A nanobody against a NIPSNAP family protein from Hyphomicrobiales

A tryptophan on one of the target's helices is the landmark of this site, which runs from that helix across a short loop to a beta strand. The target is a NIPSNAP family protein from Hyphomicrobiales, possibly a single domain of it, and the binder is a nanobody (VHH). Every structure and every effect on binding described here is a computer prediction, not a measurement.

Target sequence: MFVEQRTYTFRPGTMARWLKKYEADGLDLQKKHLGRPLGFFTTEFGNLHQVILMWGFDSLDDRDRRRAAMNADPAWQKYMSEIWEMGAIETQENRILKPTAFSPPLP

Starting nanobody: QVQLVESGGGLVQPGGSLRLSCAASGFTFRGSDNSWVRQAPGEGFEWVSSISAGGTTYDGDSAKGRFTTSRDDAKNTLYLQMSNLQPEDTGVYYCATLHRVSPNLYRYSWGQGTQVTVSS

Structure prediction before any mutation:
Amino acid sequence: MFVEQRTYTFRPGTMARWLKKYEADGLDLQKKHLGRPLGFFTTEFGNLHQVILMWGFDSLDDRDRRRAAMNADPAWQKYMSEIWEMGAIETQENRILKPTAFSPPLP
Amino acid sequence: QVQLVESGGGLVQPGGSLRLSCAASGFTFRGSDNSWVRQAPGEGFEWVSSISAGGTTYDGDSAKGRFTTSRDDAKNTLYLQMSNLQPEDTGVYYCATLHRVSPNLYRYSWGQGTQVTVSS
């Protein structure tokens, strides 16, 4: 089991617009392909203007297959084109995590 | 420093052709995802096309059948070959990239744009 944490940092004033677009048009597409959402967060302290998305995968091969299928989906390609047009995201940080033996069970 | 420099724009008559270039520097171009986006006067941005790190292209409705996106990793350059240009294609054309800046960090970067004007 691996967890991918994606942290997006936004230009000031753009995060709420991105979140609304994601919830409306992107979230269900990602759930369809990635299958195991573990959490979606904003930061309360530290670097504000960040969204954190966490996804669970059985293996790194499972992650690669699922993300490749998502990137090939025309609906996802259209969503991503709209995200390019919005221009809200400045950076994207990706981390691959393993649960510890004492971690609470993941869904 | 990351730089994306578009060139090849200009004035062309309807039905004409242009080839846009985007010279990339300051990051590992091989492995980035790249897009062409345009903005007509007084309008928002319109996605034109994208090319993945693996060379797969994705075309918007305005590009299908007329525009071809390609990349040359040896020259760190993204290209847009435009044919049968029409007045509606007039605008500023930008290259944009999702590129790695460190092992687990990616940046969305945009160039300054190149003007394309289609007018008789």
């Amino acid at each position: 089991m691996f967890v991918e944490q994606r942290t997006y940092t936004f230009r000031p004033g753009t995060m709420a617009r991105w979140l609304k677009k994601y919830e409306a048009d992107g979230l269900d597409l990602q759930k369809k392909h990635l299958g195991r959402p573990l959490g979606f967060f904003t930061t309360e302290f530290g670097n504000l203007h960040q969204v954190i998305l966490m996804w669970g995968f059985d293996s790194l091969d499972d992650r690669d297959r699922r993300r490749a299928a998502m990137n090939a989906d025309p609906a996802w390609q259209k969503y991503m084109s709209e995200i390019w047009e919005m221009g809200a995201i400045e950076t994207q940080e990706n981390r691959i995590l393993k649960p510890t033996a004492f971690s609470p069970p993941l869904p | 420093q990351v730089q994306l420099v578009e060139s090849g724009g200009g004035l062309v008559q309807p039905g004409g052709s242009l080839r846009l270039s985007c010279a990339a520097s300051g990051f590992t171009f091989r492995g980035s995802d790249n897009s062409w986006v345009r903005q007509a006067p007084g309008e928002g941005f319109e996605w034109v096309s994208s090319i993945s790190a693996g060379g797969t292209t994705y075309d918007g409705d305005s590009a299908k059948g007329r525009f071809t996106t390609s990349r040359d990793d040896a020259k760190n350059t993204l290209y847009l070959q435009m044919s049968n240009l029409q007045p509606e294609d007039t605008g500023v054309y930008y290259c944009a990239t999702l590129h790695r800046v460190s092992p687990n960090l990616y940046r969305y970067s945009w160039g300054q744009g190149t003007q394309v004007t289609v007018s008789s």

Residues are numbered sequentially along each chain, without an antibody numbering scheme. The tryptophan is target Trp84, and in the starting model the binder's Ala96 and Tyr108 lie against it. Binder residues 104 to 108, in CDR3, run alongside target residues 90 to 94 and pair with them through backbone hydrogen bonds. The binder's Phe45, Trp47 and Tyr58 meet the helix at Gln77, Ser81 and Glu85. Changes are always made in the binder, and each mutant is compared with the reference, the best design up to that point.

The first mutant changes Tyr106 to Trp in CDR3. The tyrosine pairs its backbone with target Gln92 and rests against Asn94. The change is predicted to strengthen binding, and the mutant becomes the reference. Tryptophan keeps the backbone bond but shows no new contact at this stage, so the cause is unclear. Its larger ring may cover more of the strand.

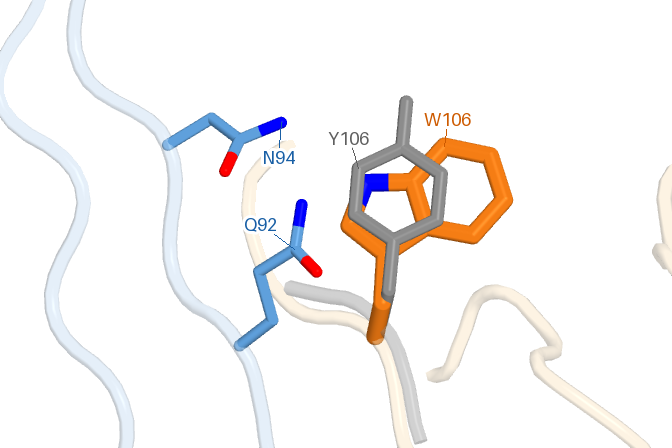
Tyr106 to Trp beside target Gln92 and Asn94, with the old side chain in gray, the new one in orange and target residues in blue. Throughout, dashed lines are the polar contacts of just the one model drawn; the discussion ignores those that don't recur across predictions.

Next, Tyr58 to Phe removes the hydroxyl from a CDR2 ring that lies on target Gln77. This is predicted to strengthen binding greatly, and it is carried forward. The ring stays on Gln77, while the differences appear elsewhere: binder Ser35 gains a hydrogen bond to Trp84, Leu98 reaches Gln92 and Leu105 reaches Thr91, and Tyr108 loses its packing on Glu90 and its hydrogen bond to Gln92. Shedding the hydroxyl may let the whole nanobody settle a little differently.

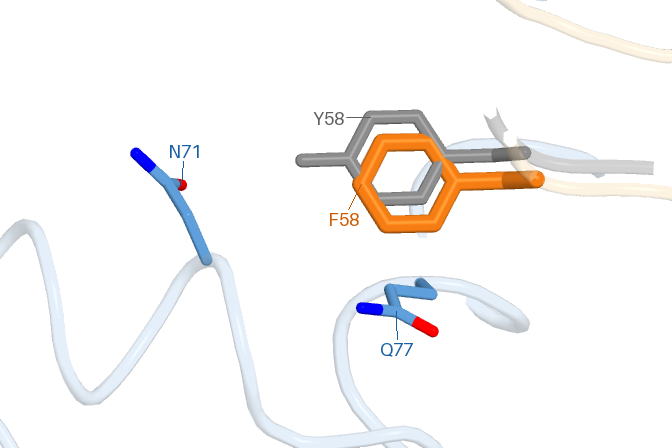
Tyr58 to Phe, with target Asn71 and Gln77.

Ala96 to Phe puts a ring at the base of CDR3, where a methyl group touches target Trp84. Predicted binding weakens sharply, and the change is dropped. The mutant cannot be placed on the target with confidence. The likely reason is crowding, with the phenyl ring claiming space that Trp84 needs.

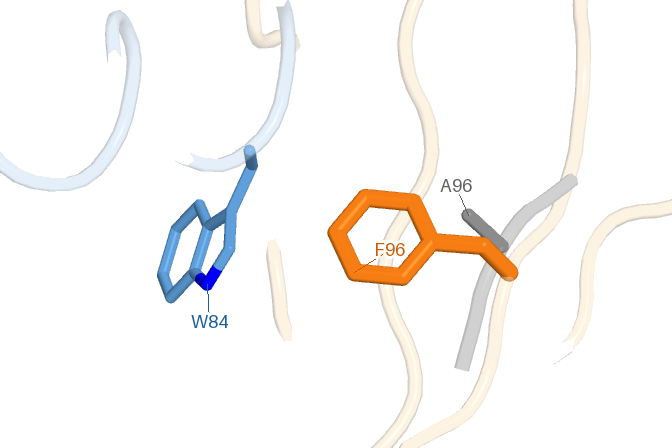
Ala96 to Phe, next to target Trp84.

A double mutant combines Ser35 to Phe in CDR1 with Ser50 to Arg in CDR2. Ser35 touches target Trp84 and hydrogen bonds to it, while Ser50 only grazes it. The pair is predicted to weaken binding greatly and is set aside. Both new side chains lie against Trp84, but the hydrogen bond is gone, binder Ala96 loses Trp84, and Leu98 loses Gln92. The added bulk probably holds the tryptophan away from its usual seat, though neither change can be blamed alone.

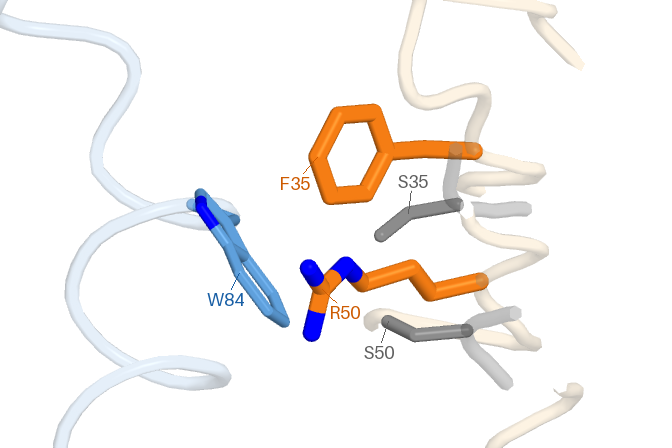
Ser35 to Phe and Ser50 to Arg, around target Trp84.

Asp33 to Ile in CDR1 is tried with Trp106 to Asn. The aspartate has only glancing contact with target Trp84, whereas Trp106, in the current reference, lies on Gln92 and Asn94 and pairs its backbone with Gln92. Binding is predicted to be much weaker, so the reference stands. No reliable complex emerges. Losing a large ring over the strand, losing a charge in CDR1, or both could be responsible.

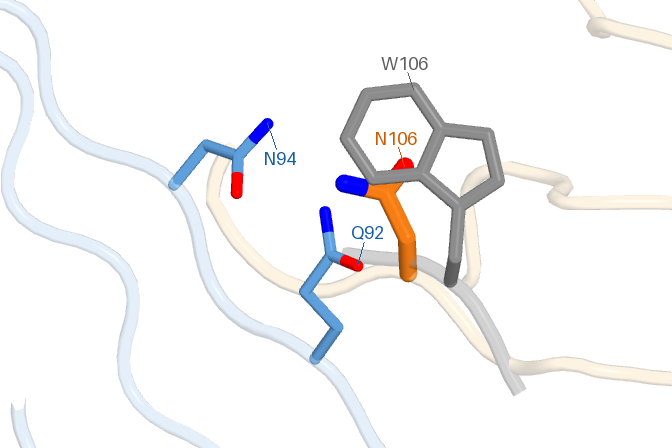
Trp106 to Asn, with target Gln92 and Asn94.

Tyr108 to Met replaces a CDR3 ring that touches target Trp84 and Ile89, at a position whose backbone bonds to Glu90. The prediction is a large weakening of binding, and tyrosine stays. Methionine keeps the backbone bond and the Trp84 contact but misses Ile89, and binder Leu98 comes off Gln92. A thin, flexible chain seems to fill this hydrophobic corner less well than a flat ring.

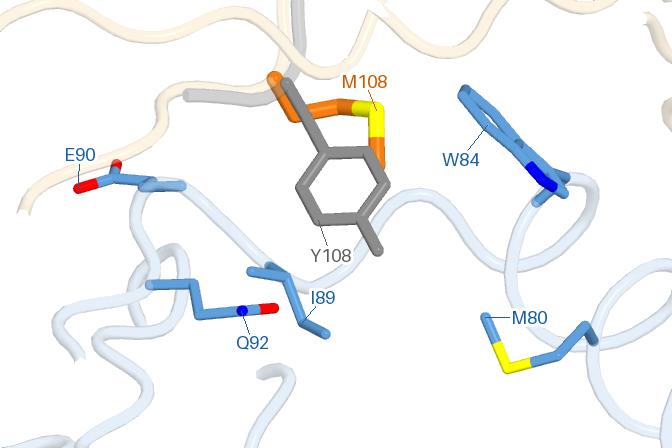
Tyr108 to Met, among target Met80, Trp84, Ile89, Glu90 and Gln92.

Arg107 to Ile alters the neighboring CDR3 residue, which lies against target Thr91. It is predicted to weaken binding severely and is not kept. The model gives no dependable placement, so any explanation is tentative. Arginine's long chain may suit Thr91, and its charge may suit a strand that carries the acidic Glu90 and Glu93.

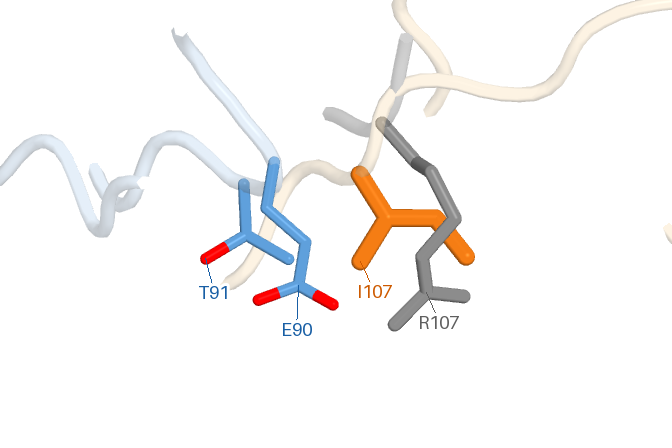
Arg107 to Ile, with target Glu90 and Thr91.

Asp33 to Thr is a single change at the CDR1 position that just brushes target Trp84. A much weaker interaction is predicted, and the aspartate is retained. The binding mode becomes uncertain, which so faint a contact does not explain. Asp33 may support the nanobody's own loops in a way that uncharged, branched residues such as threonine and isoleucine cannot.

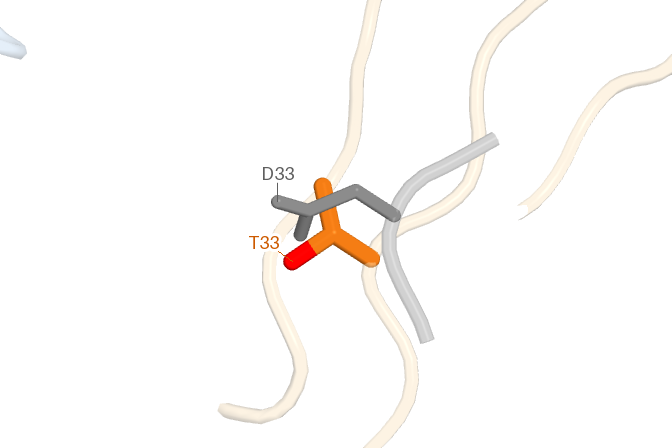
Asp33 to Thr, with no target residue near enough to be drawn.

Leu98 to Gln and Asn104 to Thr are both in CDR3. Leu98 touches target Trp84 and Gln92, and Asn104 bonds to the backbone of Asn94 through both its own backbone and its side chain. Together they are predicted to weaken binding, and both are dropped. Gln98 and binder Tyr108 gain hydrogen bonds to Gln92, but Thr104 keeps only the backbone pairing, binder Trp47 leaves Trp84, and Leu105 leaves Thr91. The new polar contacts apparently do not repay these losses.

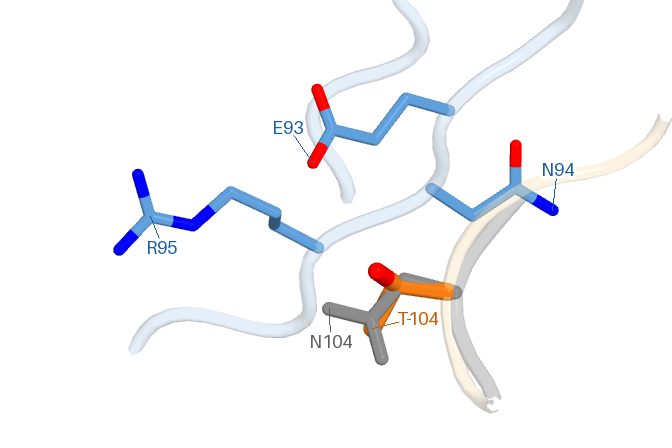
Asn104 to Thr, with target Glu93, Asn94 and Arg95.

Another CDR3 mutant pairs Leu98 to Lys with Arg100 to Leu. Leu98 again starts against target Trp84 and Gln92, while Arg100 has no lasting contact with the target. The pair is predicted to weaken binding greatly, leaving the reference as it is. There is no trustworthy model of the complex to inspect. Moving a positive charge along the loop might disturb its shape, but this mutant cannot separate the two changes.

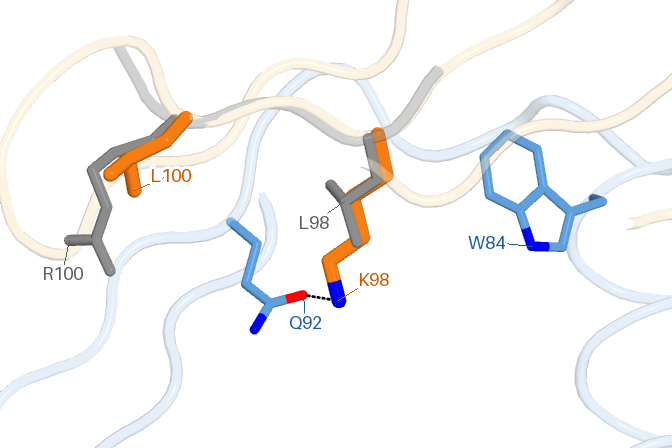
Leu98 to Lys and Arg100 to Leu, with target Trp84 and Gln92.

Asn104 to Thr returns, now with Leu105 to Arg. Asn104 holds the backbone of target Asn94, and Leu105 lies across Thr91 and Glu93. Predicted binding falls steeply, and the mutant is discarded. Thr104 keeps the backbone pairing and bonds to Glu93, but loses the side-chain bond to Asn94. Arg105 only skims Gln92 and Glu93, and binder Leu98 loses Gln92. A nearby acid is evidently no guarantee of a salt bridge, and the loss of leucine's close fit may be part of the cost.

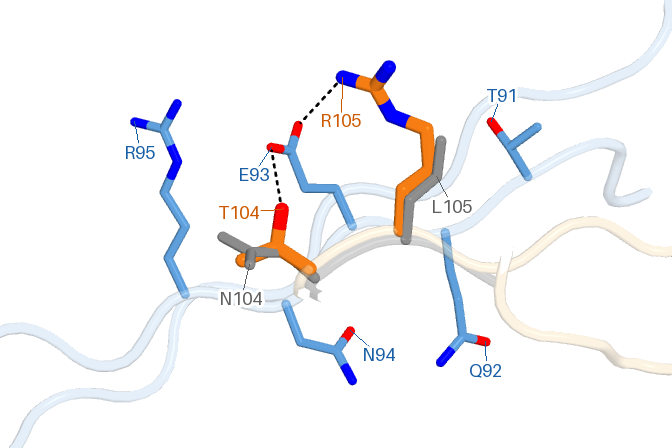
Asn104 to Thr and Leu105 to Arg, along target Thr91, Gln92, Glu93, Asn94 and Arg95.

Ser52 to Tyr in CDR2 comes with Tyr108 to Phe. Ser52 makes no regular target contact, and Tyr108 touches Trp84 and Ile89 while pairing with Glu90. This mutant is predicted to strengthen binding and becomes the reference. Tyr52 reaches far enough to hydrogen bond to Trp84, Phe108 preserves the tyrosine's contacts, and binder Asn104 gains a bond to Glu93. The new reach at 52 is a plausible source of the gain, although it is not tested alone.

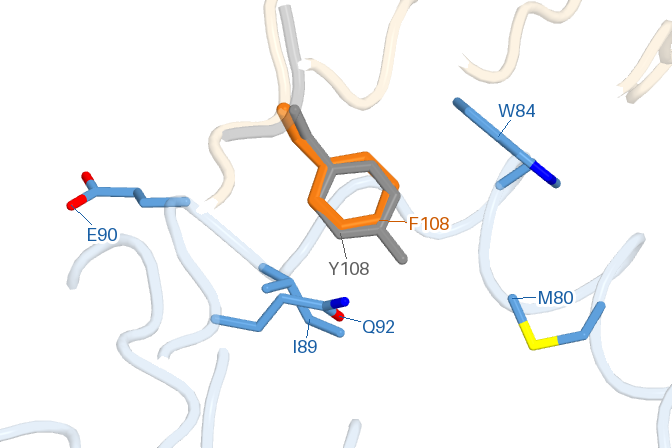
Tyr108 to Phe, among target Met80, Trp84, Ile89, Glu90 and Gln92.

Leu98 to Lys is now tried by itself, in a reference where the leucine touches target Gln92. It is predicted to leave binding about the same, and leucine is kept. Lysine trades the packing for a hydrogen bond to Gln92, apparently an even exchange. This casts suspicion on Arg100 to Leu in the earlier double mutant, though the background has changed since then.

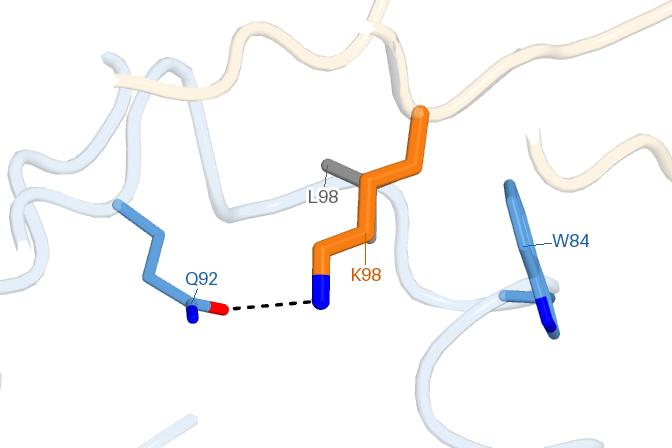
Leu98 to Lys, with target Trp84 and Gln92.

Trp106 to Ser shrinks a residue that lies on target Gln92 and pairs with its backbone. The change is predicted to weaken binding and is not adopted. The backbone bond survives and binder Leu98 picks up Trp84, but the side-chain packing on Gln92 is lost. Taken with the tyrosine and asparagine variants, this suggests that a broad ring over the strand adds something to the backbone pairing.

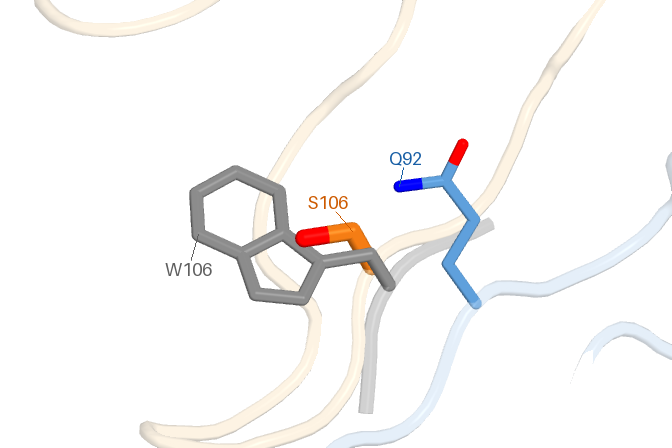
Trp106 to Ser, beside target Gln92.

Asn104 to Tyr and Arg107 to Leu both fall in the paired stretch of CDR3. Asn104 hydrogen bonds to target Glu93 and Asn94, and Arg107 rests on Thr91. The combination is predicted to weaken binding greatly, so it goes no further. Its position on the target is uncertain. That echoes the isoleucine mutant at 107, but the loss of asparagine's hydrogen bonds could also contribute.

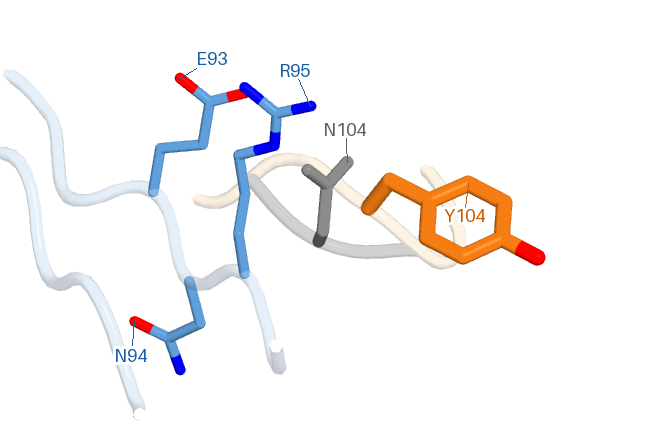
Asn104 to Tyr, with the mutant laid onto the reference's pose beside target Glu93, Asn94 and Arg95.

Ser35 to Leu is combined with Phe108 to Val. Ser35 touches and hydrogen bonds to target Trp84, and Phe108 touches Trp84 and Ile89 and pairs with Glu90. Much weaker binding is predicted, and the reference holds. Val108 keeps those contacts and binder Trp106 gains Asn94, but Leu35 cannot make the hydrogen bond. Binder Trp47 and Ala96 both lose Trp84, and Leu98 loses Gln92. As with phenylalanine at 35, a larger residue may be displacing the tryptophan, and the missing ring at 108 may add to the damage.

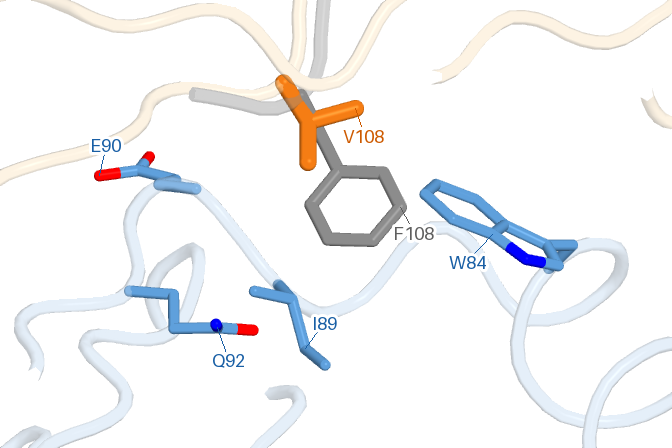
Phe108 to Val, with target Trp84, Ile89, Glu90 and Gln92.

Phe58 to Trp is tried with Phe108 to Tyr, which restores the starting residue there. Phe58 lies on target Gln77, and Phe108 sits against Trp84 and Ile89 with its backbone bonded to Glu90. The pair is predicted to strengthen binding and is carried forward. Trp58 extends beyond Gln77 to Ala72 and Pro74, and binder Tyr52 now touches and hydrogen bonds to Gln77. Since the contacts at 108 are unchanged, wider coverage of the helix is the likelier cause, though the changes are not separated.

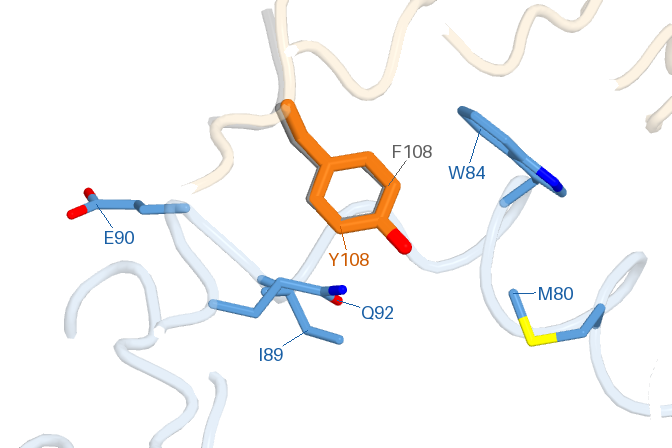
Phe108 to Tyr, among target Met80, Trp84, Ile89, Glu90 and Gln92.

This last mutant is the best design overall. It differs from the start by Ser52 to Tyr, Tyr58 to Trp and Tyr106 to Trp, has a confidently modelled interface, and is predicted to bind much more strongly.

Final nanobody: QVQLVESGGGLVQPGGSLRLSCAASGFTFRGSDNSWVRQAPGEGFEWVSSIYAGGTTWDGDSAKGRFTTSRDDAKNTLYLQMSNLQPEDTGVYYCATLHRVSPNLWRYSWGQGTQVTVSS

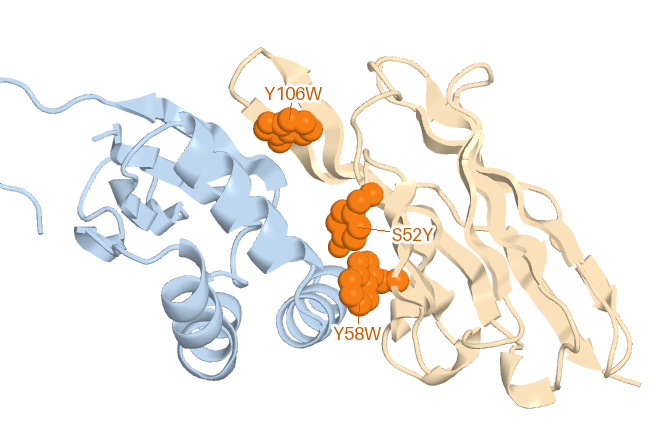
The final complex, with the target in pale blue, the binder in pale orange and the side chains that differ from the start as orange spheres.

The predictions favor a binder that makes room for target Trp84 and surrounds it closely. That means a small hydrogen-bonding serine at 35, a small alanine at 96, and an aromatic ring, tyrosine or phenylalanine, at 108 that also reaches Ile89. Framework Phe45 and Trp47, never varied, lie on the helix around Glu85. Further along the helix, tryptophan at 58 and tyrosine at 52 are favored for covering target Ala72, Pro74 and Gln77.

On the target strand from Glu90 to Asn94, the predictions favor backbone pairing with CDR3, supported by asparagine at 104, leucine at 105, tryptophan at 106 and arginine at 107. Position 98 accepts leucine or lysine. They disfavor bulk at 96 and probably at 35, a non-aromatic residue at 108, a small one at 106, and an aliphatic one at 107. Asp33, and possibly Arg100, are best left alone even though they hardly meet the target.